Changing a minibinder against a Pontibacillus DUF1878 protein

The target is a DUF1878 domain-containing protein from Pontibacillus.

Target sequence: MIVKKDHDIETLTFYVQLLMEMKELEKYPFIKMLIAKGVTEKEYQELIMLLSNISEEFEAQKEAGMLDFTGLLIHYAGKLNPKLHPDELMDALIAENRFLEVMIQLKKIRQREDYF

Starting binder sequence: DEEFEEELESLLDQLEEIEELLEELEEEEEGTENGEELKQERLLVEQVKKVIKEPTNGMKPNKERFIELIRRFIRMIIRRIARIIRRIEEEEQ

The predicted pose of the binder on its target:
């Protein structure tokens, strides 16, 4: 724990704002997004669970020989926390090499004209 | 919230009707390339039905986005089915 226990919410918010302005954070767009959108720890845990389930489904569907992952995109985008935009999150995850293969595949599907 | 659940039930009913149609066409086209294509479409419909039926673990999704995604999926599937049916009819000529 870096911050003293007796700091109030306003001071902690100011410290977070200072950290958010650091150029090194530009390498971490997913982390920045979580902070900027006010994602709570519980919401983060639920997000990681969703993304892990999506990734496991993707691997299972590939092994089963599926070629069309549109249902997986609907699962991801349809169940995503309303604080987050699916396209922005995909880009942020890809930039940090998180869930990379499935997110690249979903991004390809998202770019097809008949869905979006 | 009741309106959202009613809309999901309506969409699920539509997907079940589509699934039944795909099953019938798949049986008629058993062993053909058309039949294999119809099977893939049916599996996709089954997957989307499963997503609709999954409970939300305390966090509510974006309701309007979810509904619109499902509506777009239904439109896409109907167009694909229509294309396959036309192909089958042409092959029977």
């Amino acid at each position: 724990m870096i911050v003293k226990k007796d700091h109030d919410i306003e001071t902690l918010t100011f410290y977070v704002q200072l950290l958010m302005e650091m150029k090194e954070l530009e390498k971490y767009p997913f982390i920045k997004m979580l902070i900027a959108k006010g994602v709570t720890e519980k919401e983060y845990q639920e997000l990681i669970m969703l993304l892990s389930n999506i990734s496991e489904e993707f691997e299972a569907q590939k092994e089963a020989g599926m070629l069309d992952f549109t249902g997986l995109l609907i699962h991801y985008a349809g169940k995503l926390n309303p604080k987050l935009h699916p396209d922005e999150l995909m880009d942020a995850l890809i930039a940090e090499n998180r869930f990379l293969e499935v997110m690249i595949q979903l991004k390809k599907i998202r770019q097809r004209e008949d869905y979006f | 919230d009741e309106e959202f659940e009613e809309e999901l039930e309506s969409l699920l009913d539509q997907l079940e009707e589509i699934e039944e149609l795909l099953e019938e066409l798949e049986e008629e086209e058993e062993g053909t390339e058309n039949g294999e294509e119809l099977k893939q479409e049916r599996l996709l419909v089954e997957q989307v039905k499963k997503v609709i039926k999954e409970p939300t673990n305390g966090m509510k999704p974006n309701k309007e986005r979810f509904i619109e995604l499902i509506r777009r999926f239904i439109r896409m599937i109907i167009r694909r089915i229509a294309r396959i049916i036309r192909r089958i009819e042409e092959e029977e000529q």

All structures and all changes in binding described here come from computation, not from measurement.

The first candidate is E54M+T56N, in a loop of the binder. Glu54 hydrogen-bonds to the target's His75 and, through the backbone, to its Lys79, while Thr56 only grazes Lys79. In the prediction, the pair seems to enhance affinity, and it becomes the current lead. Met54 now rests against His75, and Asn56 hydrogen-bonds to Lys79. Methionine can cover a histidine ring and an amide can accept a hydrogen bond from lysine, so either change, or both, could account for the gain.

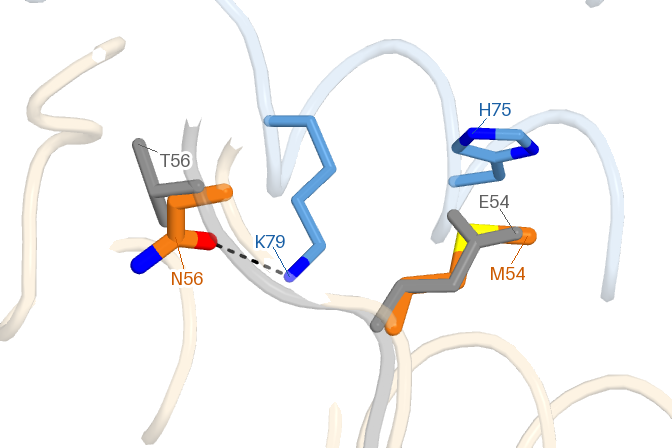
E54M+T56N beside the target's His75 and Lys79, with old side chains in gray, new ones in orange and target residues in blue. The close-ups each come from a single predicted structure, whose polar contacts are dashed; the discussion ignores those that don't recur across predictions.

R65Y alters the binder's third helix, where Arg65 hydrogen-bonds to the target's backbone at Ala77, Leu80 and Leu84 and lies against Pro86. The change is predicted to weaken binding and is set aside. Tyr65 contacts the target's Ala77, His85 and Pro86 and hydrogen-bonds to Asp87 and Arg110, but the binder shifts, and its Pro61 and Asn62 lose their contacts. Arginine can donate hydrogen bonds to several backbone carbonyls at once, and the new tyrosine contacts apparently do not make up for that.

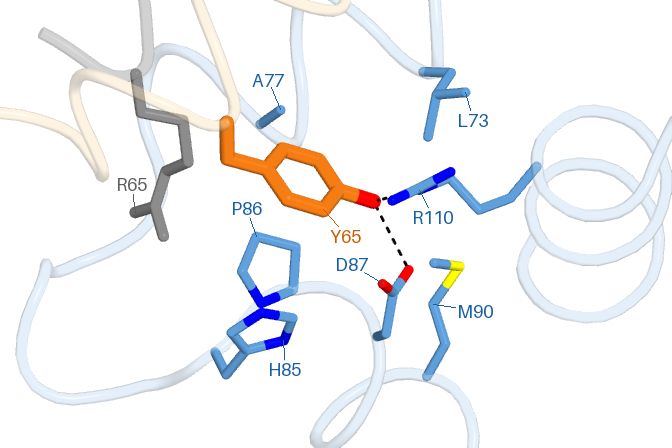
R65Y with target residues including Ala77, His85, Pro86, Asp87 and Arg110.

R65A trims the same backbone-binding arginine to a methyl group. Relative to the current lead, this candidate is expected to bind worse, so Arg65 stays. Ala65 has no lasting contact with the target, and the binder's Asn62 leaves the target's Pro82. Since a small residue and a bulky one both fall short, the likely loss is arginine's reach and hydrogen bonding.

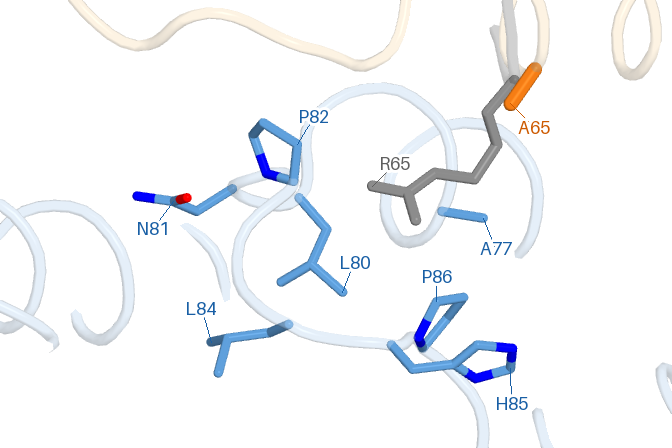
R65A with the target's Ala77 and the stretch from Leu80 to Pro86.

Q47V lies in the binder's second helix, where Gln47 hydrogen-bonds to the target's Gln61 and sits against Gly71. The variant is predicted to bind far less tightly than the current lead and is dropped. No reliable bound arrangement emerges, so there are no new contacts to interpret. Valine branches close to the backbone and is only modestly suited to helices, so it may fit poorly where the helix meets the target.

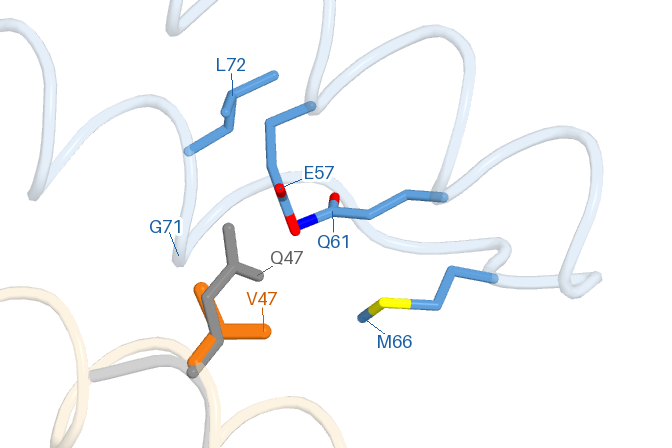
Q47V laid onto the earlier design's pose, near the target's Glu57, Gln61, Met66, Gly71 and Leu72.

V51I+R72E changes both of these binder helices. Val51 touches the target's His75 and makes a backbone hydrogen bond with Lys79; Arg72 lies along the target's Tyr115 and Phe116, near the like-charged Arg110. The computed effect on binding is destabilizing, and neither change is kept. Ile51 preserves the valine's contacts, whereas Glu72 retains Phe116 but loses Tyr115, and the binder's Phe73 leaves the target's Thr70. Lost packing may outweigh any relief of charge repulsion, although this candidate cannot separate the two changes.

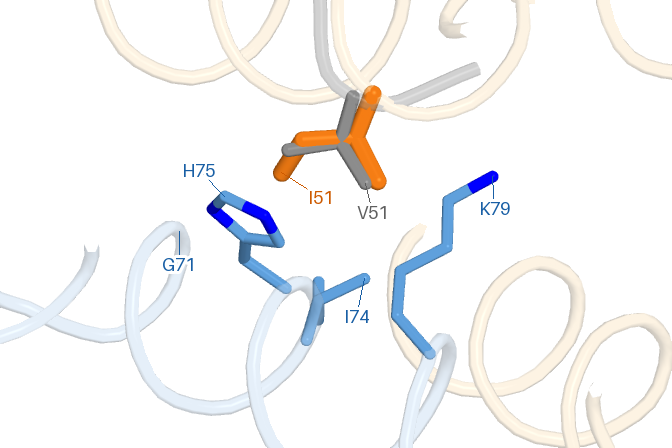
V51I with the target's Gly71, Ile74, His75 and Lys79.

R65P puts proline in place of the binder arginine that bonds to the target's backbone at Ala77, Leu80 and Leu84. Against the current lead, predicted binding is much weaker, and the change is discarded. Pro65 makes no persistent target contact, and the binder's Pro61 comes away from the target's Lys79. Proline lacks a backbone amide hydrogen and may distort the third helix, which would explain a greater penalty than with alanine.

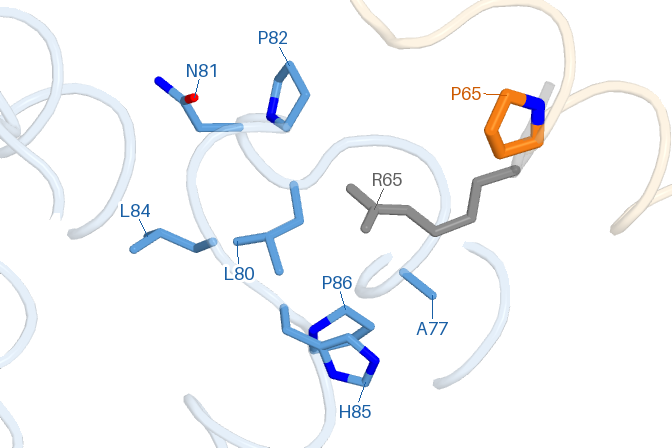
R65P with the target's Ala77 and residues Leu80 to Pro86.

P61D changes a binder loop residue that leans on the target's Lys79. In the model, it seems to diminish affinity sharply, so the current lead stands. Asp61 merely brushes the target's Pro82, and the binder's Met59 loses the target's Glu46. An acid might look like a natural partner for lysine, but no salt bridge appears. This position probably needs nonpolar surface to lay against the hydrocarbon part of Lys79.

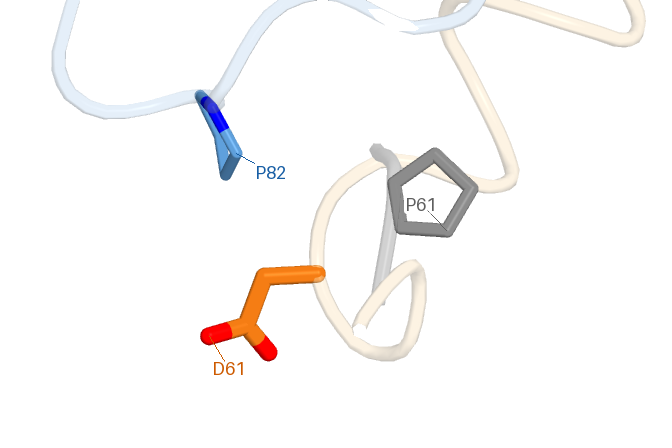
P61D near the target's Pro82, with the old binder laid onto the new pose.

F73M replaces a ring in the binder's third helix that contacts the target's Thr70 and Ile74. The change weakens predicted binding and is not kept. Met73 reaches Ile74 but no longer Thr70. Although both side chains are hydrophobic, the broad, rigid ring probably covers this patch of target helix better than a slender, flexible chain.

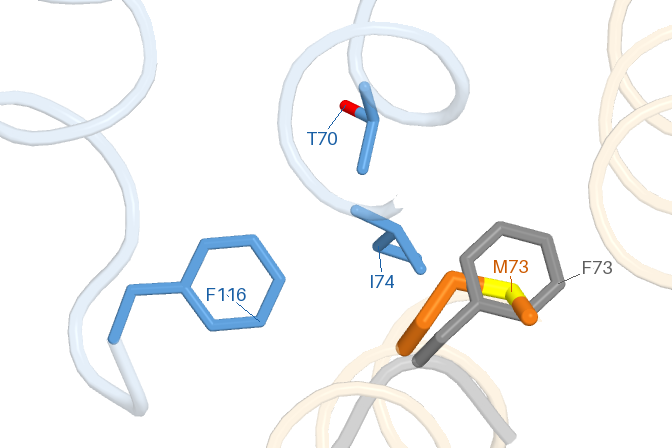
F73M with the target's Thr70, Ile74 and Phe116.

L69Q lies one helical turn away, where the binder's Leu69 nestles against the target's Ala77 and Phe116. Relative to the current lead, the candidate is expected to bind far worse, and Leu69 is retained. Gln69 keeps Ala77 and hydrogen-bonds to the target's Arg110 and Tyr115, but gives up Phe116. The likely cost is bringing a polar amide out of water into largely nonpolar surroundings, which the new hydrogen bonds do not repay.

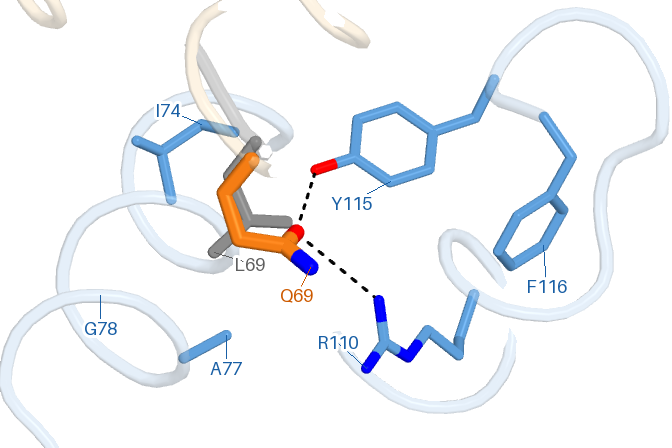
L69Q with the target's Ile74, Ala77, Gly78, Arg110, Tyr115 and Phe116.

N56H+N62Q returns to the binder's loop, where Asn56 hydrogen-bonds to the target's Lys79 and Asn62 touches Pro82. The variant is modelled as binding less tightly than the current lead and goes no further. His56 maintains the bond to Lys79, but Gln62 only skims the target's Gly78, Leu80 and Pro82. The binder's Val51 and Arg65 also lose backbone hydrogen bonds, with the target's Lys79 and Leu84 respectively. The larger side chains may unsettle the loop, though neither can be blamed alone.

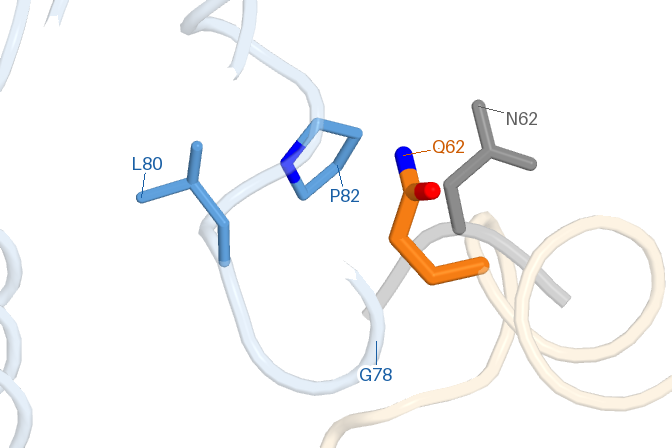
N62Q with the target's Gly78, Leu80 and Pro82.

Q47A shortens the binder glutamine that hydrogen-bonds to the target's Gln61 and lies against Gly71. The predicted effect on binding is stabilizing, and the candidate becomes the current lead, carrying E54M+T56N with it. Ala47 has only faint contact with the target's Gln61 and Met66. Nearby, however, the binder's Gln40 gains a hydrogen bond to the backbone of the target's Gly65, and Val48 meets the target's Ile74. The binder's Arg65 loses its bonds to Leu80 and Leu84 but keeps the one to Ala77.

The Gln47 hydrogen bond thus appears dispensable, and its loss is unlikely to explain the valine result. Small, helix-favoring alanine may let the second helix settle against the target in a way that branched valine does not.

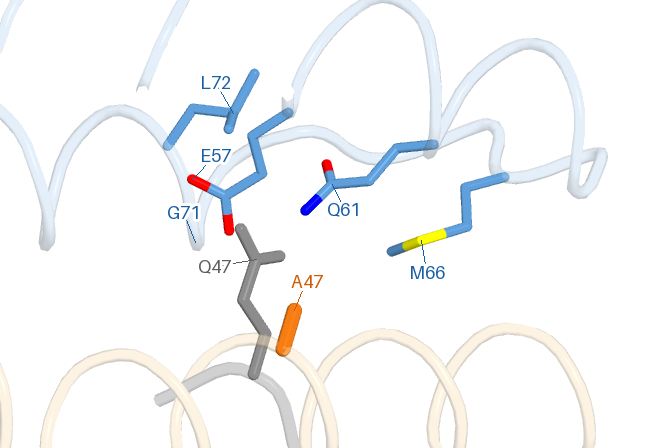
Q47A with the target's Glu57, Gln61, Met66, Gly71 and Leu72.

Q40M+L44Q alters that same binder helix. Gln40 hydrogen-bonds to the target's backbone at Gly65 and Leu67 and touches Leu67, while Leu44 lies against the target's Asp68 and Thr70. Compared with the current lead, computed binding is far weaker, and both changes are dropped. Met40 hardly reaches the target's Gly65 and Met66. Gln44 contacts Met66 and Asp68 and bonds to the backbone of Asp68 and Gly71, but leaves Thr70. The pair removes a polar anchor and makes a nonpolar contact polar, and either could be costly.

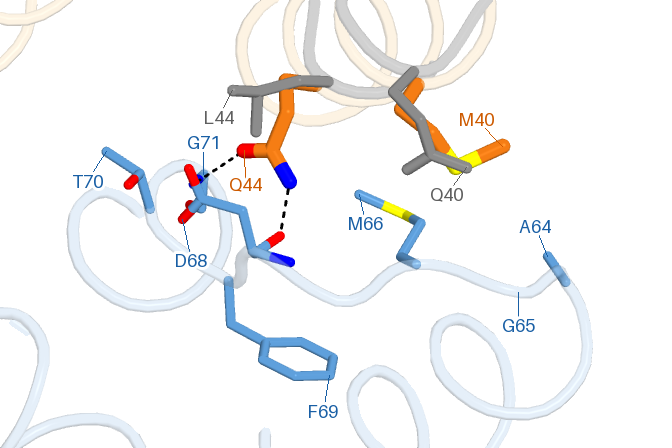
Q40M+L44Q with the target's Ala64, Gly65, Met66 and Asp68 to Gly71.

P61I revisits the binder's loop proline, which rests on the target's Lys79. By prediction, it seems to enhance affinity, and it joins the earlier three changes in the current lead. Ile61 also rests on Lys79, so the contacts alone do not explain the gain. A larger nonpolar side chain may cover the lysine's hydrocarbon stem better, a reading consistent with the poor result for aspartate.

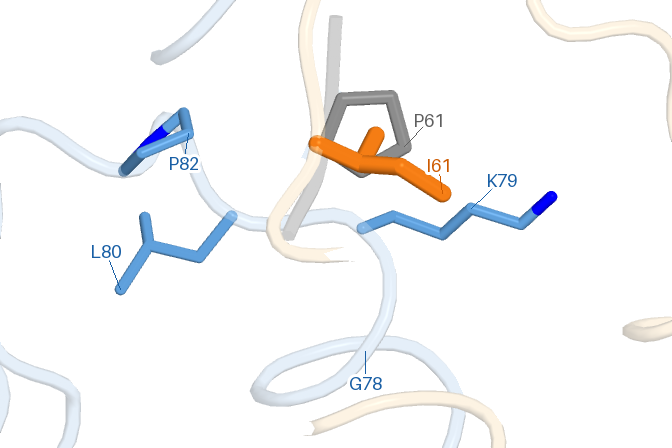
P61I with the target's Gly78, Lys79, Leu80 and Pro82.

L69A shrinks the binder's Leu69, which in the current lead touches the target's Ile74, Ala77 and Phe116. The change has essentially no effect on predicted binding, and the lead is unchanged. Ala69 keeps only Ile74. Contact with Phe116 from this position therefore seems unnecessary, which suggests that glutamine suffered from its polarity more than from lost packing.

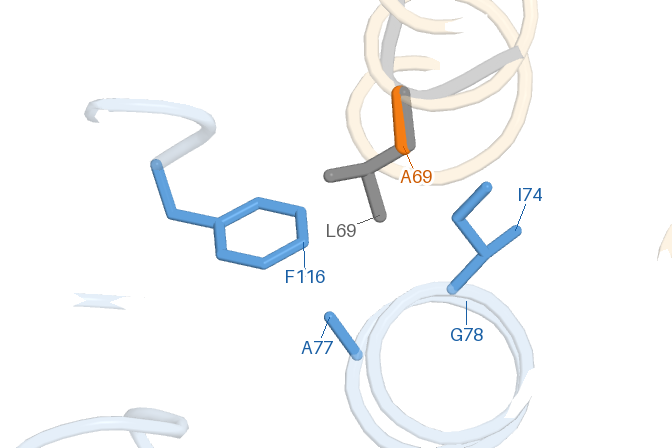
L69A with the target's Ile74, Ala77, Gly78 and Phe116.

L69M places a longer, flexible chain at the same binder position, where leucine meets the target's Ile74, Ala77 and Phe116. Relative to the current lead, it is expected to bind about the same, so leucine stays. Met69 keeps those partners and adds the target's Leu73, with no evident benefit. The site appears to accept nonpolar residues of quite different sizes.

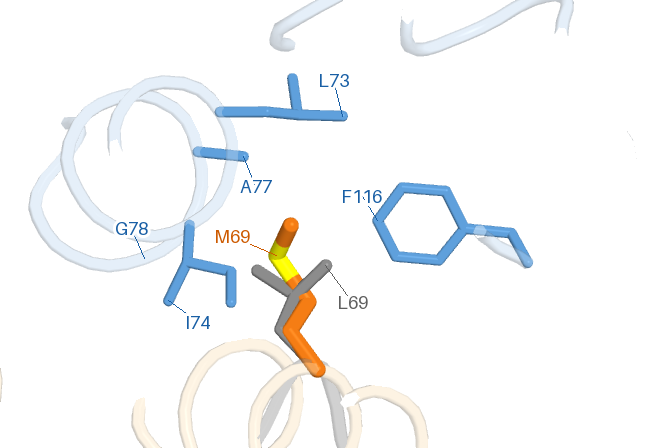
L69M with the target's Leu73, Ile74, Ala77, Gly78 and Phe116.

V51I, now on its own, extends the binder valine that touches the target's His75. The variant is predicted to bind about as tightly as the current lead and is not adopted. Ile51 retains His75 and also reaches the target's Gly71, so there seems to be room for the extra carbon but little reward. This points toward R72E as the source of the earlier paired loss, although the lead has changed in between.

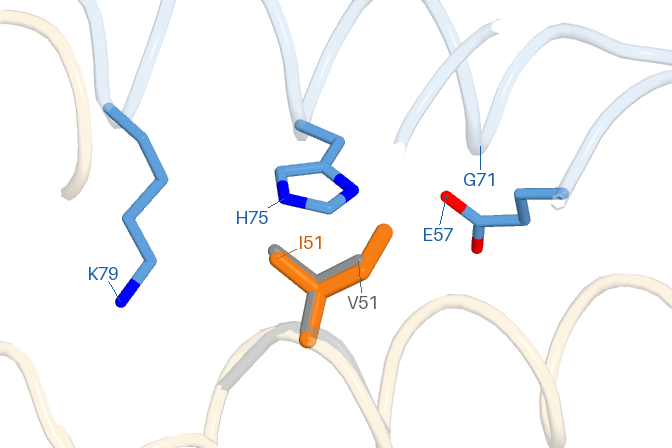
V51I with the target's Glu57, Gly71, His75 and Lys79.

The best design overall carries Q47A+E54M+T56N+P61I. It is predicted to bind far better than the starting binder, and its interface is modelled with confidence.

Final binder sequence: DEEFEEELESLLDQLEEIEELLEELEEEEEGTENGEELKQERLLVEAVKKVIKMPNNGMKINKERFIELIRRFIRMIIRRIARIIRRIEEEEQ

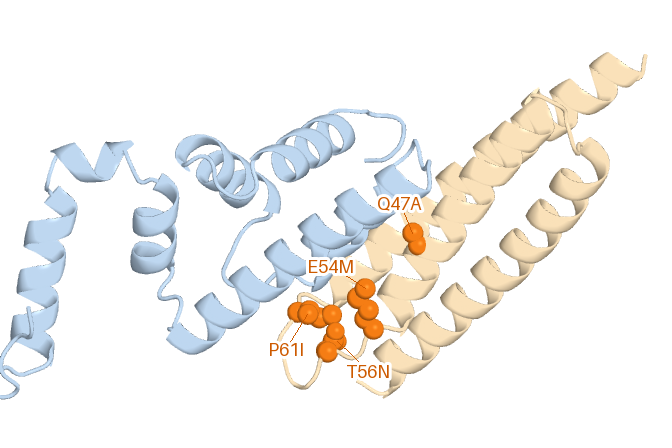
The final complex, with the target in pale blue, the binder in pale orange and side chains that differ from the start as orange spheres.

For this target, the predictions favor mostly nonpolar cover along the helix from Thr70 to Lys79, with hydrogen bonds to the backbone at either end. On the binder, that means an aromatic ring at 73 against the target's Ile74, a nonpolar residue of adaptable size at 69, valine or isoleucine at 51 against His75, and a small alanine at 47. In the binder's loop, they favor isoleucine at 61 against the target's Lys79, along with Met54 on His75 and Asn56 bonded to Lys79, the latter two supported only as a pair.

The predictions also favor keeping the binder's Arg65, which bonds to the target's backbone at Ala77, and the pair Gln40 and Leu44, which engage the target from Gly65 to Thr70. The binder's Arg80 forms a salt bridge with the target's Asp68, but its importance is untested. The changes to avoid are valine at 47, aspartate at 61, glutamine at 69, methionine at 73, any of the tested replacements for Arg65, especially proline, and probably glutamate at 72. In these models, added hydrogen bonds do not ensure tighter binding when they come at the expense of nonpolar fit or an existing backbone anchor.